Fitting a nanobody to a PTS EIIB type-5 domain

A glutamate sat on a helix of the target, with an arginine and a leucine for neighbours, so that negative charge, positive charge and a greasy side chain all shared one small patch. The target was a PTS EIIB type-5 domain-containing protein from Bacillota, possibly just one domain of it, and the binder was a nanobody of 113 residues.

Target sequence: MDQPIVCISPGPRGWGIPLEVSISDKRRKIVCIAGGGIHPVAKRIAELSGGEAVDGFTTIVPDAETACVVVNCGGTLRLGLFPKKGLKTVNINPVSPSGPFAAFIKPGIYVSAVGLAQIQVKKEESP

Starting nanobody: EVQLVESGGGVVQPGGSLRLSCVASRIIVSKSAMAWYRQTPGNQRDWLATILEDGDTVYADSVKGRFTVSRDNAKNTVYLQMNSLRPEDTALYYCRDNTRGYWGQGTLVTVSS

Residues were numbered sequentially along each chain, with no antibody numbering scheme. All structures and binding outcomes here came from computation, and none was measured. Each candidate added one mutation to the best design so far, initially the starting nanobody, which could not be placed on the target with confidence.

The first candidate changed R to Y at position 96, in the binder's CDR3, where the arginine had no reliable contacts. Its affinity was estimated to be lower than that of the starting design. Its placement was just as uncertain, so no contact explained the decline.

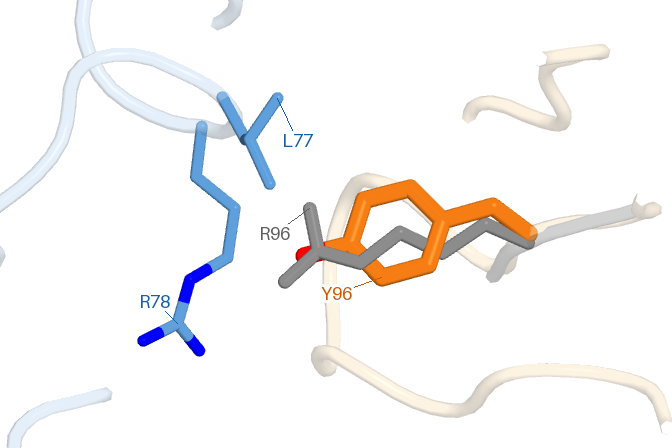
R to Y at position 96 is shown near target L77 and R78, with the old binder laid onto the new pose, the old side chain gray, the new one orange and target residues blue. Only one of the repeated predictions is pictured each time, with dashes for its possible hydrogen bonds; the description keeps to bonds found in a majority of the models.

The next candidate changed the same unplaced arginine, R to K at position 96. This binder was predicted to engage the target less tightly than the starting design. It also lacked a dependable pose, though the result hinted that positive charge alone could not stand in for arginine.

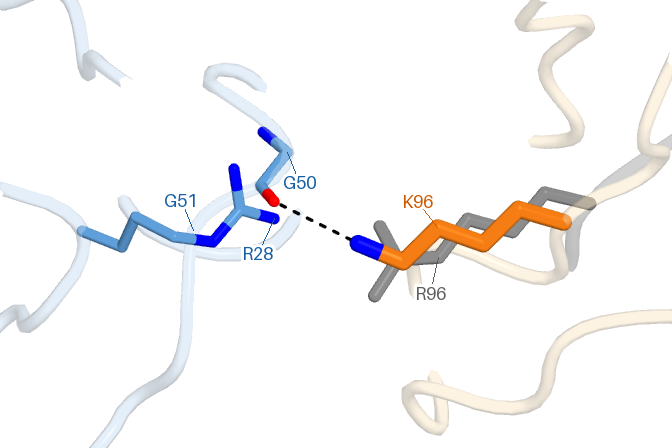
R to K at position 96 is shown with target R28, G50 and G51.

In CDR2, T to E at position 57 replaced a threonine with no known partner. Modelled binding dropped. The complex remained unresolved, leaving no structural account of the added negative charge.

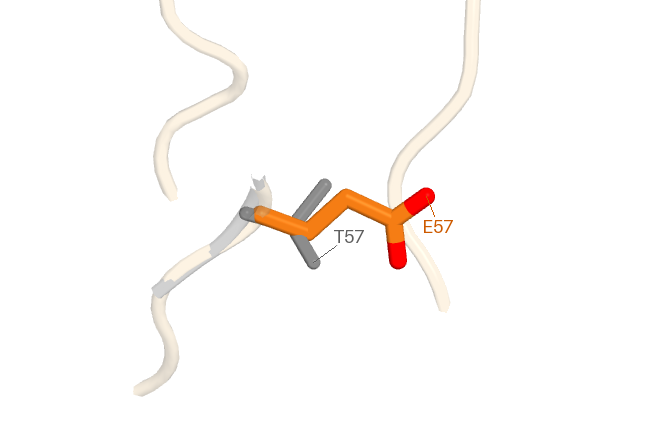
T to E at position 57 is shown with the old binder laid onto the new pose and no target residue near enough to draw.

Also in CDR2, L to F at position 52 replaced a leucine whose contacts were undefined. The estimated affinity fell below that of the starting design. With neither version placed reliably, the cost of the ring could not be traced to a contact.

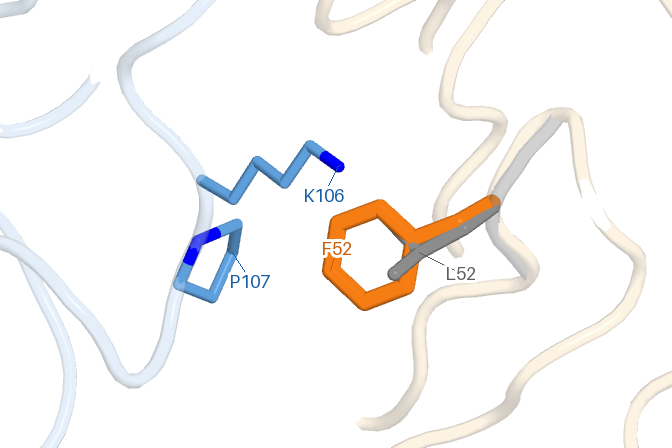
L to F at position 52 is shown near target K106 and P107, with the old binder laid onto the new pose.

N to Y at position 98 altered a CDR3 asparagine that likewise had no established partner. The binder was expected to hold the target less tightly. Again no trustworthy pose emerged to say why, and the starting design stayed in place.

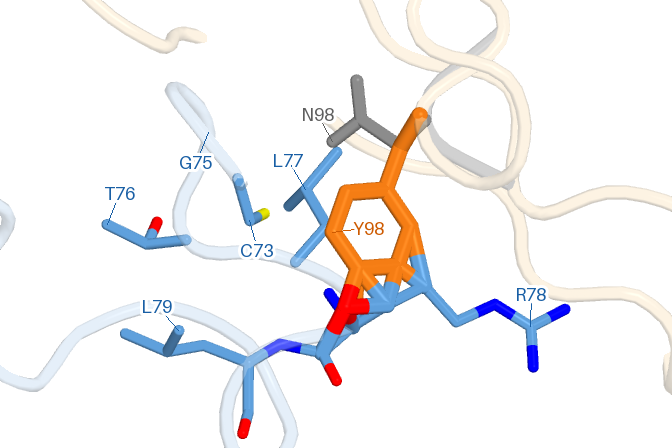
N to Y at position 98 is shown near target C73 and G75 through L79, with the old binder laid onto the new pose.

E to S at position 53 removed a negative charge from CDR2, at a residue with no assignable contacts. Predicted binding rose, and this became the best design so far. The serine made no consistent contact itself, but the binder could now be placed, with its L52 against target L48 and its A33 and N98 against target E47. The original glutamate had plausibly been repelled by E47, so removing it may have let the loops settle on the helix.

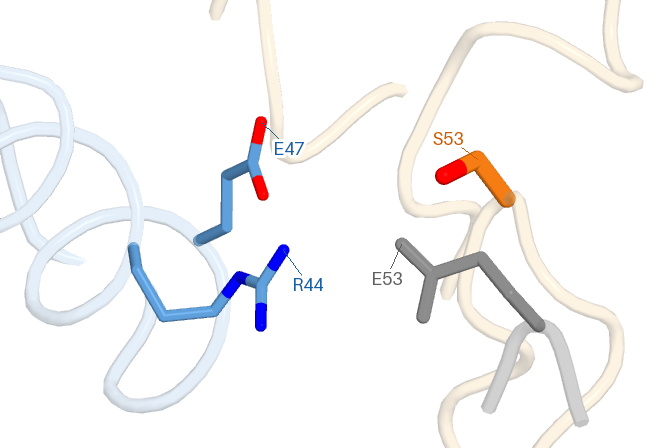
E to S at position 53 is shown with target R44 and E47.

With S53 carried forward, L to Y at position 52 replaced the leucine resting on target L48. The affinity was estimated to be far lower than that of the best design so far. The binder no longer had a credible pose. Taken with the earlier phenylalanine, this suggested that an aromatic ring fitted poorly where two leucines had met.

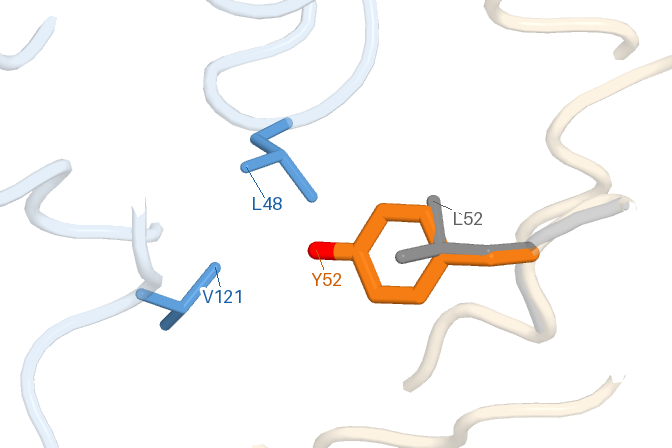
L to Y at position 52 is shown near target L48 and V121, with the variant laid onto the earlier design's pose.

N to Y at position 98 was then tried in the S53 background, where the asparagine lay against target E47 and hydrogen bonded to its backbone. The binder was predicted to engage the target much less tightly. Its placement became uncertain. A long, rigid tyrosine probably could not reproduce the close approach of a compact amide to the main chain.

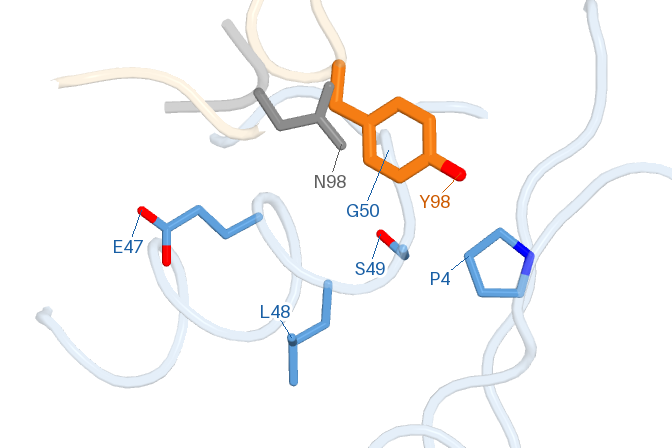
N to Y at position 98 is shown with target P4 and E47 through G50.

In CDR1, A to G at position 33 removed the methyl group that nestled against target E47. Modelled binding dropped, and the pose could no longer be trusted. Glycine would both give up that small contact and loosen the binder's backbone, and either effect could have mattered.

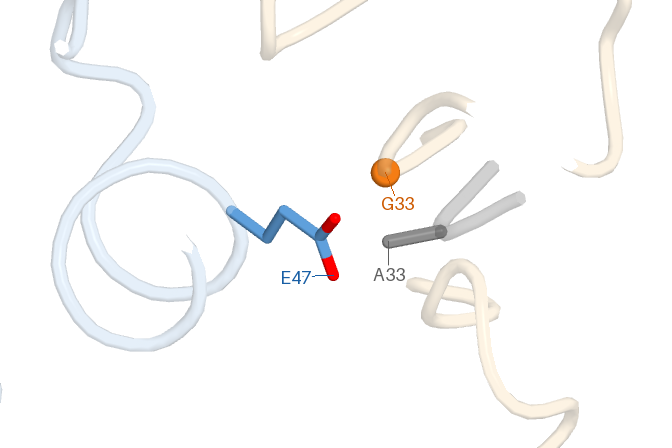
A to G at position 33 is shown with target E47.

L to G at position 52 stripped away the side chain that met target L48. The estimated affinity was far below that of the best design so far, and no reliable arrangement remained. Since both rings and glycine had fared worse, the position seemed to need a hydrophobic side chain of about leucine's size and shape.

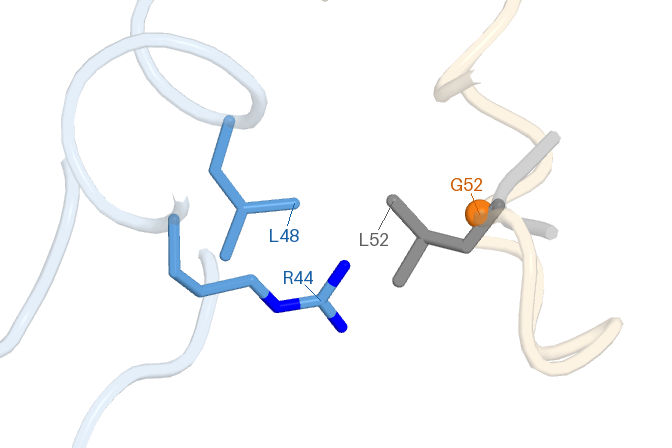
L to G at position 52 is shown with target R44 and L48.

R to S at position 96 replaced an arginine that now hydrogen bonded to the backbone of target G50, while lying close to the similarly charged target R28. The binder was expected to hold the target far less tightly. It lost its defined pose. Serine was probably too short to reach G50, and any relief from repulsion did not appear to compensate.

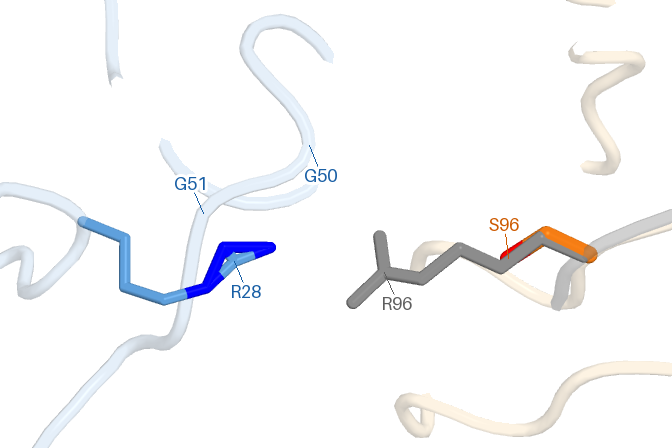
R to S at position 96 is shown near target R28, G50 and G51, with the variant laid onto the earlier design's pose.

D to T at position 56 changed a CDR2 aspartate that had no lasting contact with the target. Predicted binding rose, and the mutation joined S53 in the best design so far. The threonine had no lasting contact either, so the interface did not explain the gain. An indirect effect on the loop's charge or shape was one possibility.

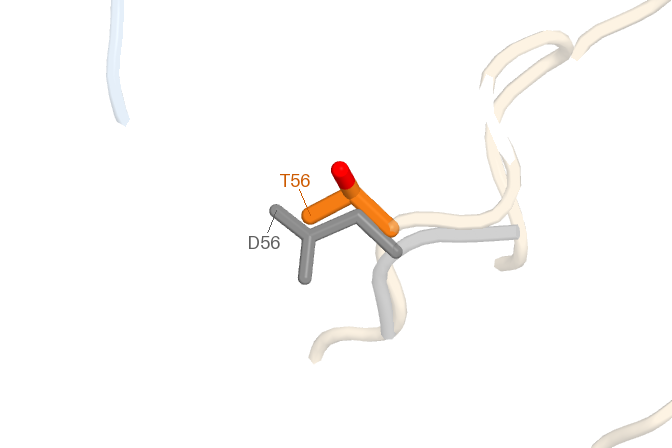
D to T at position 56 is shown with no target residue near enough to draw.

In CDR3, T to K at position 99 replaced a threonine that touched target E47 and hydrogen bonded to it. The affinity was estimated to be higher than that of the best design so far, and K99 was kept alongside S53 and T56. The pose shifted, and the backbone of K99 now hydrogen bonded to target R28. In the binder's framework, Y37 gained packing and a hydrogen bond with target Q3, while D46 came near the like charge of target D2. Binder Q44 lost its hydrogen bond to target D25, binder R45 its backbone bond to target Q3, and binder A60 its contact with target D2. Because the lysine formed no salt bridge, the benefit may have come from the reseating as a whole.

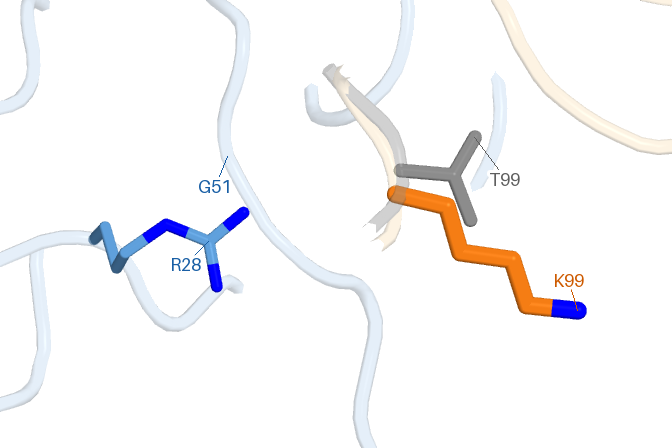
T to K at position 99 is shown near target R28 and G51, with the old binder laid onto the new pose.

A to R at position 33 replaced the alanine that still sat against target E47. This binder was predicted to engage the target much less tightly, and it could not be placed reliably. Arginine might have been expected to pair with the glutamate, but there was probably no room for it. Together with the glycine result, this pointed to a snug space suited to a methyl group.

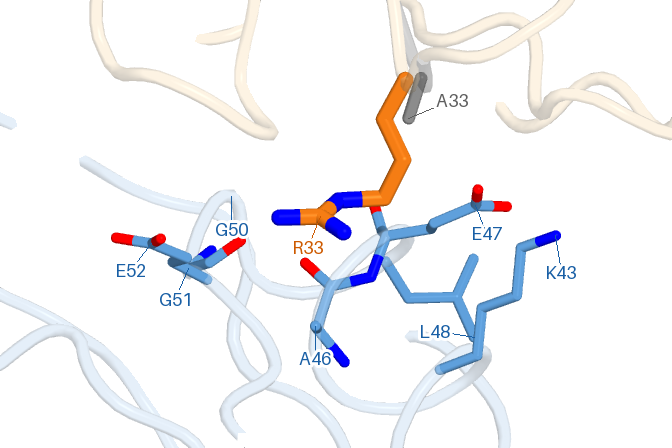
A to R at position 33 is shown near target K43, E47, L48 and E52, with the variant laid onto the earlier design's pose.

G to D at position 101 altered a CDR3 glycine that only grazed target R28. Modelled binding dropped sharply. The aspartate found no stable partner, and the bond from the binder's K99 backbone to R28 disappeared. The loop may have relied on glycine's flexibility to hold that backbone in position.

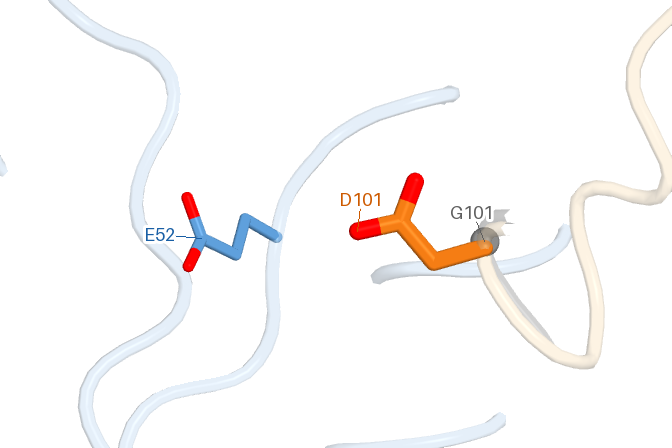
G to D at position 101 is shown near target E52, with the old binder laid onto the new pose.

S to K at position 53 replaced a serine that, in the current pose, hydrogen bonded to target E47 through both its backbone and its side chain. The estimated affinity was far lower than that of the best design so far. The lysine kept the backbone bond, lay along E47 and formed a salt bridge with it, yet the link between binder K99 and target R28 was lost. Its length may have nudged the binder out of register. Serine had now outperformed long side chains of either charge, which suggested that small size mattered here.

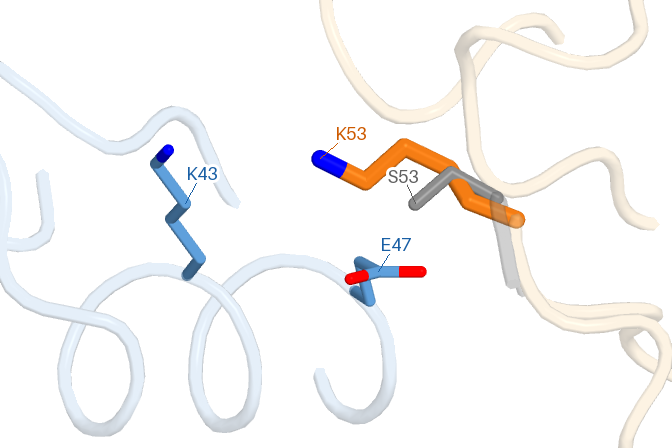
S to K at position 53 is shown with target K43 and E47.

N to S at position 98 shortened an asparagine that hydrogen bonded to the backbone of target E47, rested on target G50, and used its own backbone to bond with target R28. The binder was expected to hold the target far less tightly. No dependable pose survived. With serine apparently too short and tyrosine too bulky, asparagine seemed to offer the reach that this spot required.

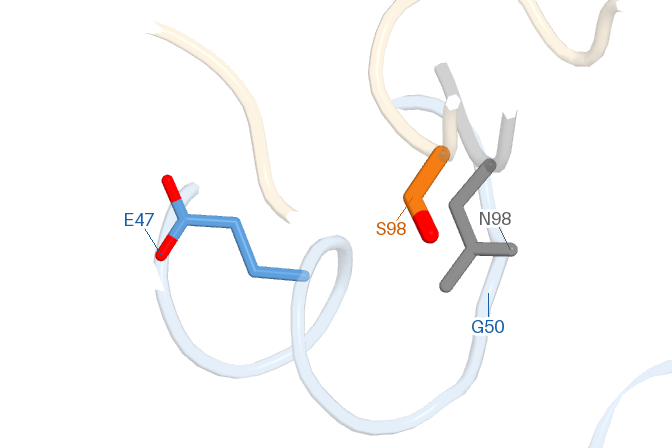
N to S at position 98 is shown with target E47 and G50.

R to L at position 96 replaced the arginine that still bonded to the backbone of target G50 beside target R28. Predicted binding dropped sharply, and the placement became unreliable. Leucine has no side-chain hydrogen bond donor to offer G50. Since tyrosine, lysine and serine had also fallen short, arginine's combination of length and a flat, donor-rich tip was the likely requirement.

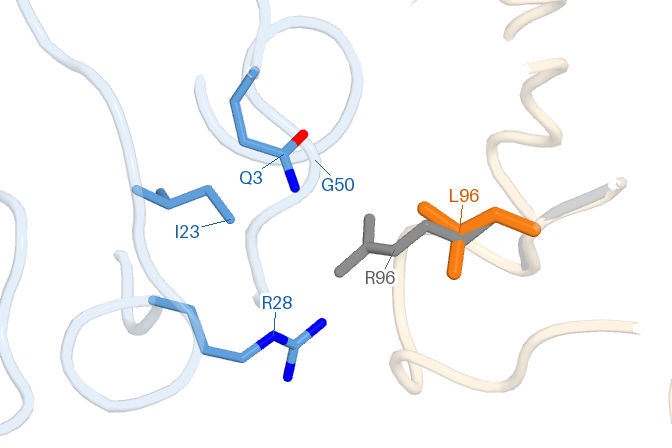
R to L at position 96 is shown near target Q3, I23, R28 and G50, with the variant laid onto the earlier design's pose.

The best design overall carried E to S at position 53, D to T at position 56 and T to K at position 99. It was predicted to bind far better than the starting nanobody, although its modelled interface was only moderately certain.

Final nanobody: EVQLVESGGGVVQPGGSLRLSCVASRIIVSKSAMAWYRQTPGNQRDWLATILSDGTTVYADSVKGRFTVSRDNAKNTVYLQMNSLRPEDTALYYCRDNKRGYWGQGTLVTVSS

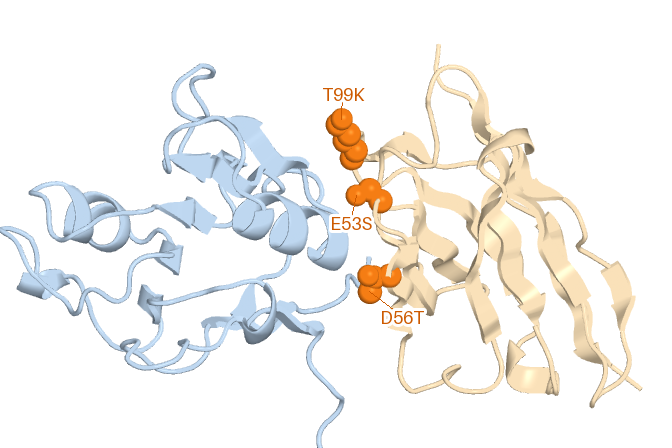
The whole final complex is shown with the target pale blue, the binder pale orange and the side chains that differ from the start as orange spheres.

In that model, binder D54 formed a salt bridge with target R44, and binder V58 covered target L48 and V121. The framework also took part, with binder Y37, Q44, R45, W47 and W103 lying along target M1 through P4. Like charges remained close between binder D46, D61 and K64 and target D2, E124 and K123, respectively. None of these binder positions was mutated, so their importance went untested.

The predictions favored a binder that fitted closely around target E47 and the end of its helix. That meant alanine at binder position 33, a small neutral hydrogen bonder such as serine at 53, and leucine at 52 to cover target R44, E47 and L48. Asparagine at 98 and arginine at 96 supplied hydrogen bonds to the target backbone at E47 and G50, while the binder's backbone at 98 and 99 held target R28. Lysine at 99, glycine at 101 and threonine at 56 were also preferred, for less direct reasons. The predictions argued against aromatic rings at 52, 96 and 98, against trimming the side chains at those positions or at 33, and against acids at 53, 56, 57 and 101. They also discouraged aiming long positive side chains at E47 from 33 or 53, where a close fit appeared to count for more than an opposite charge.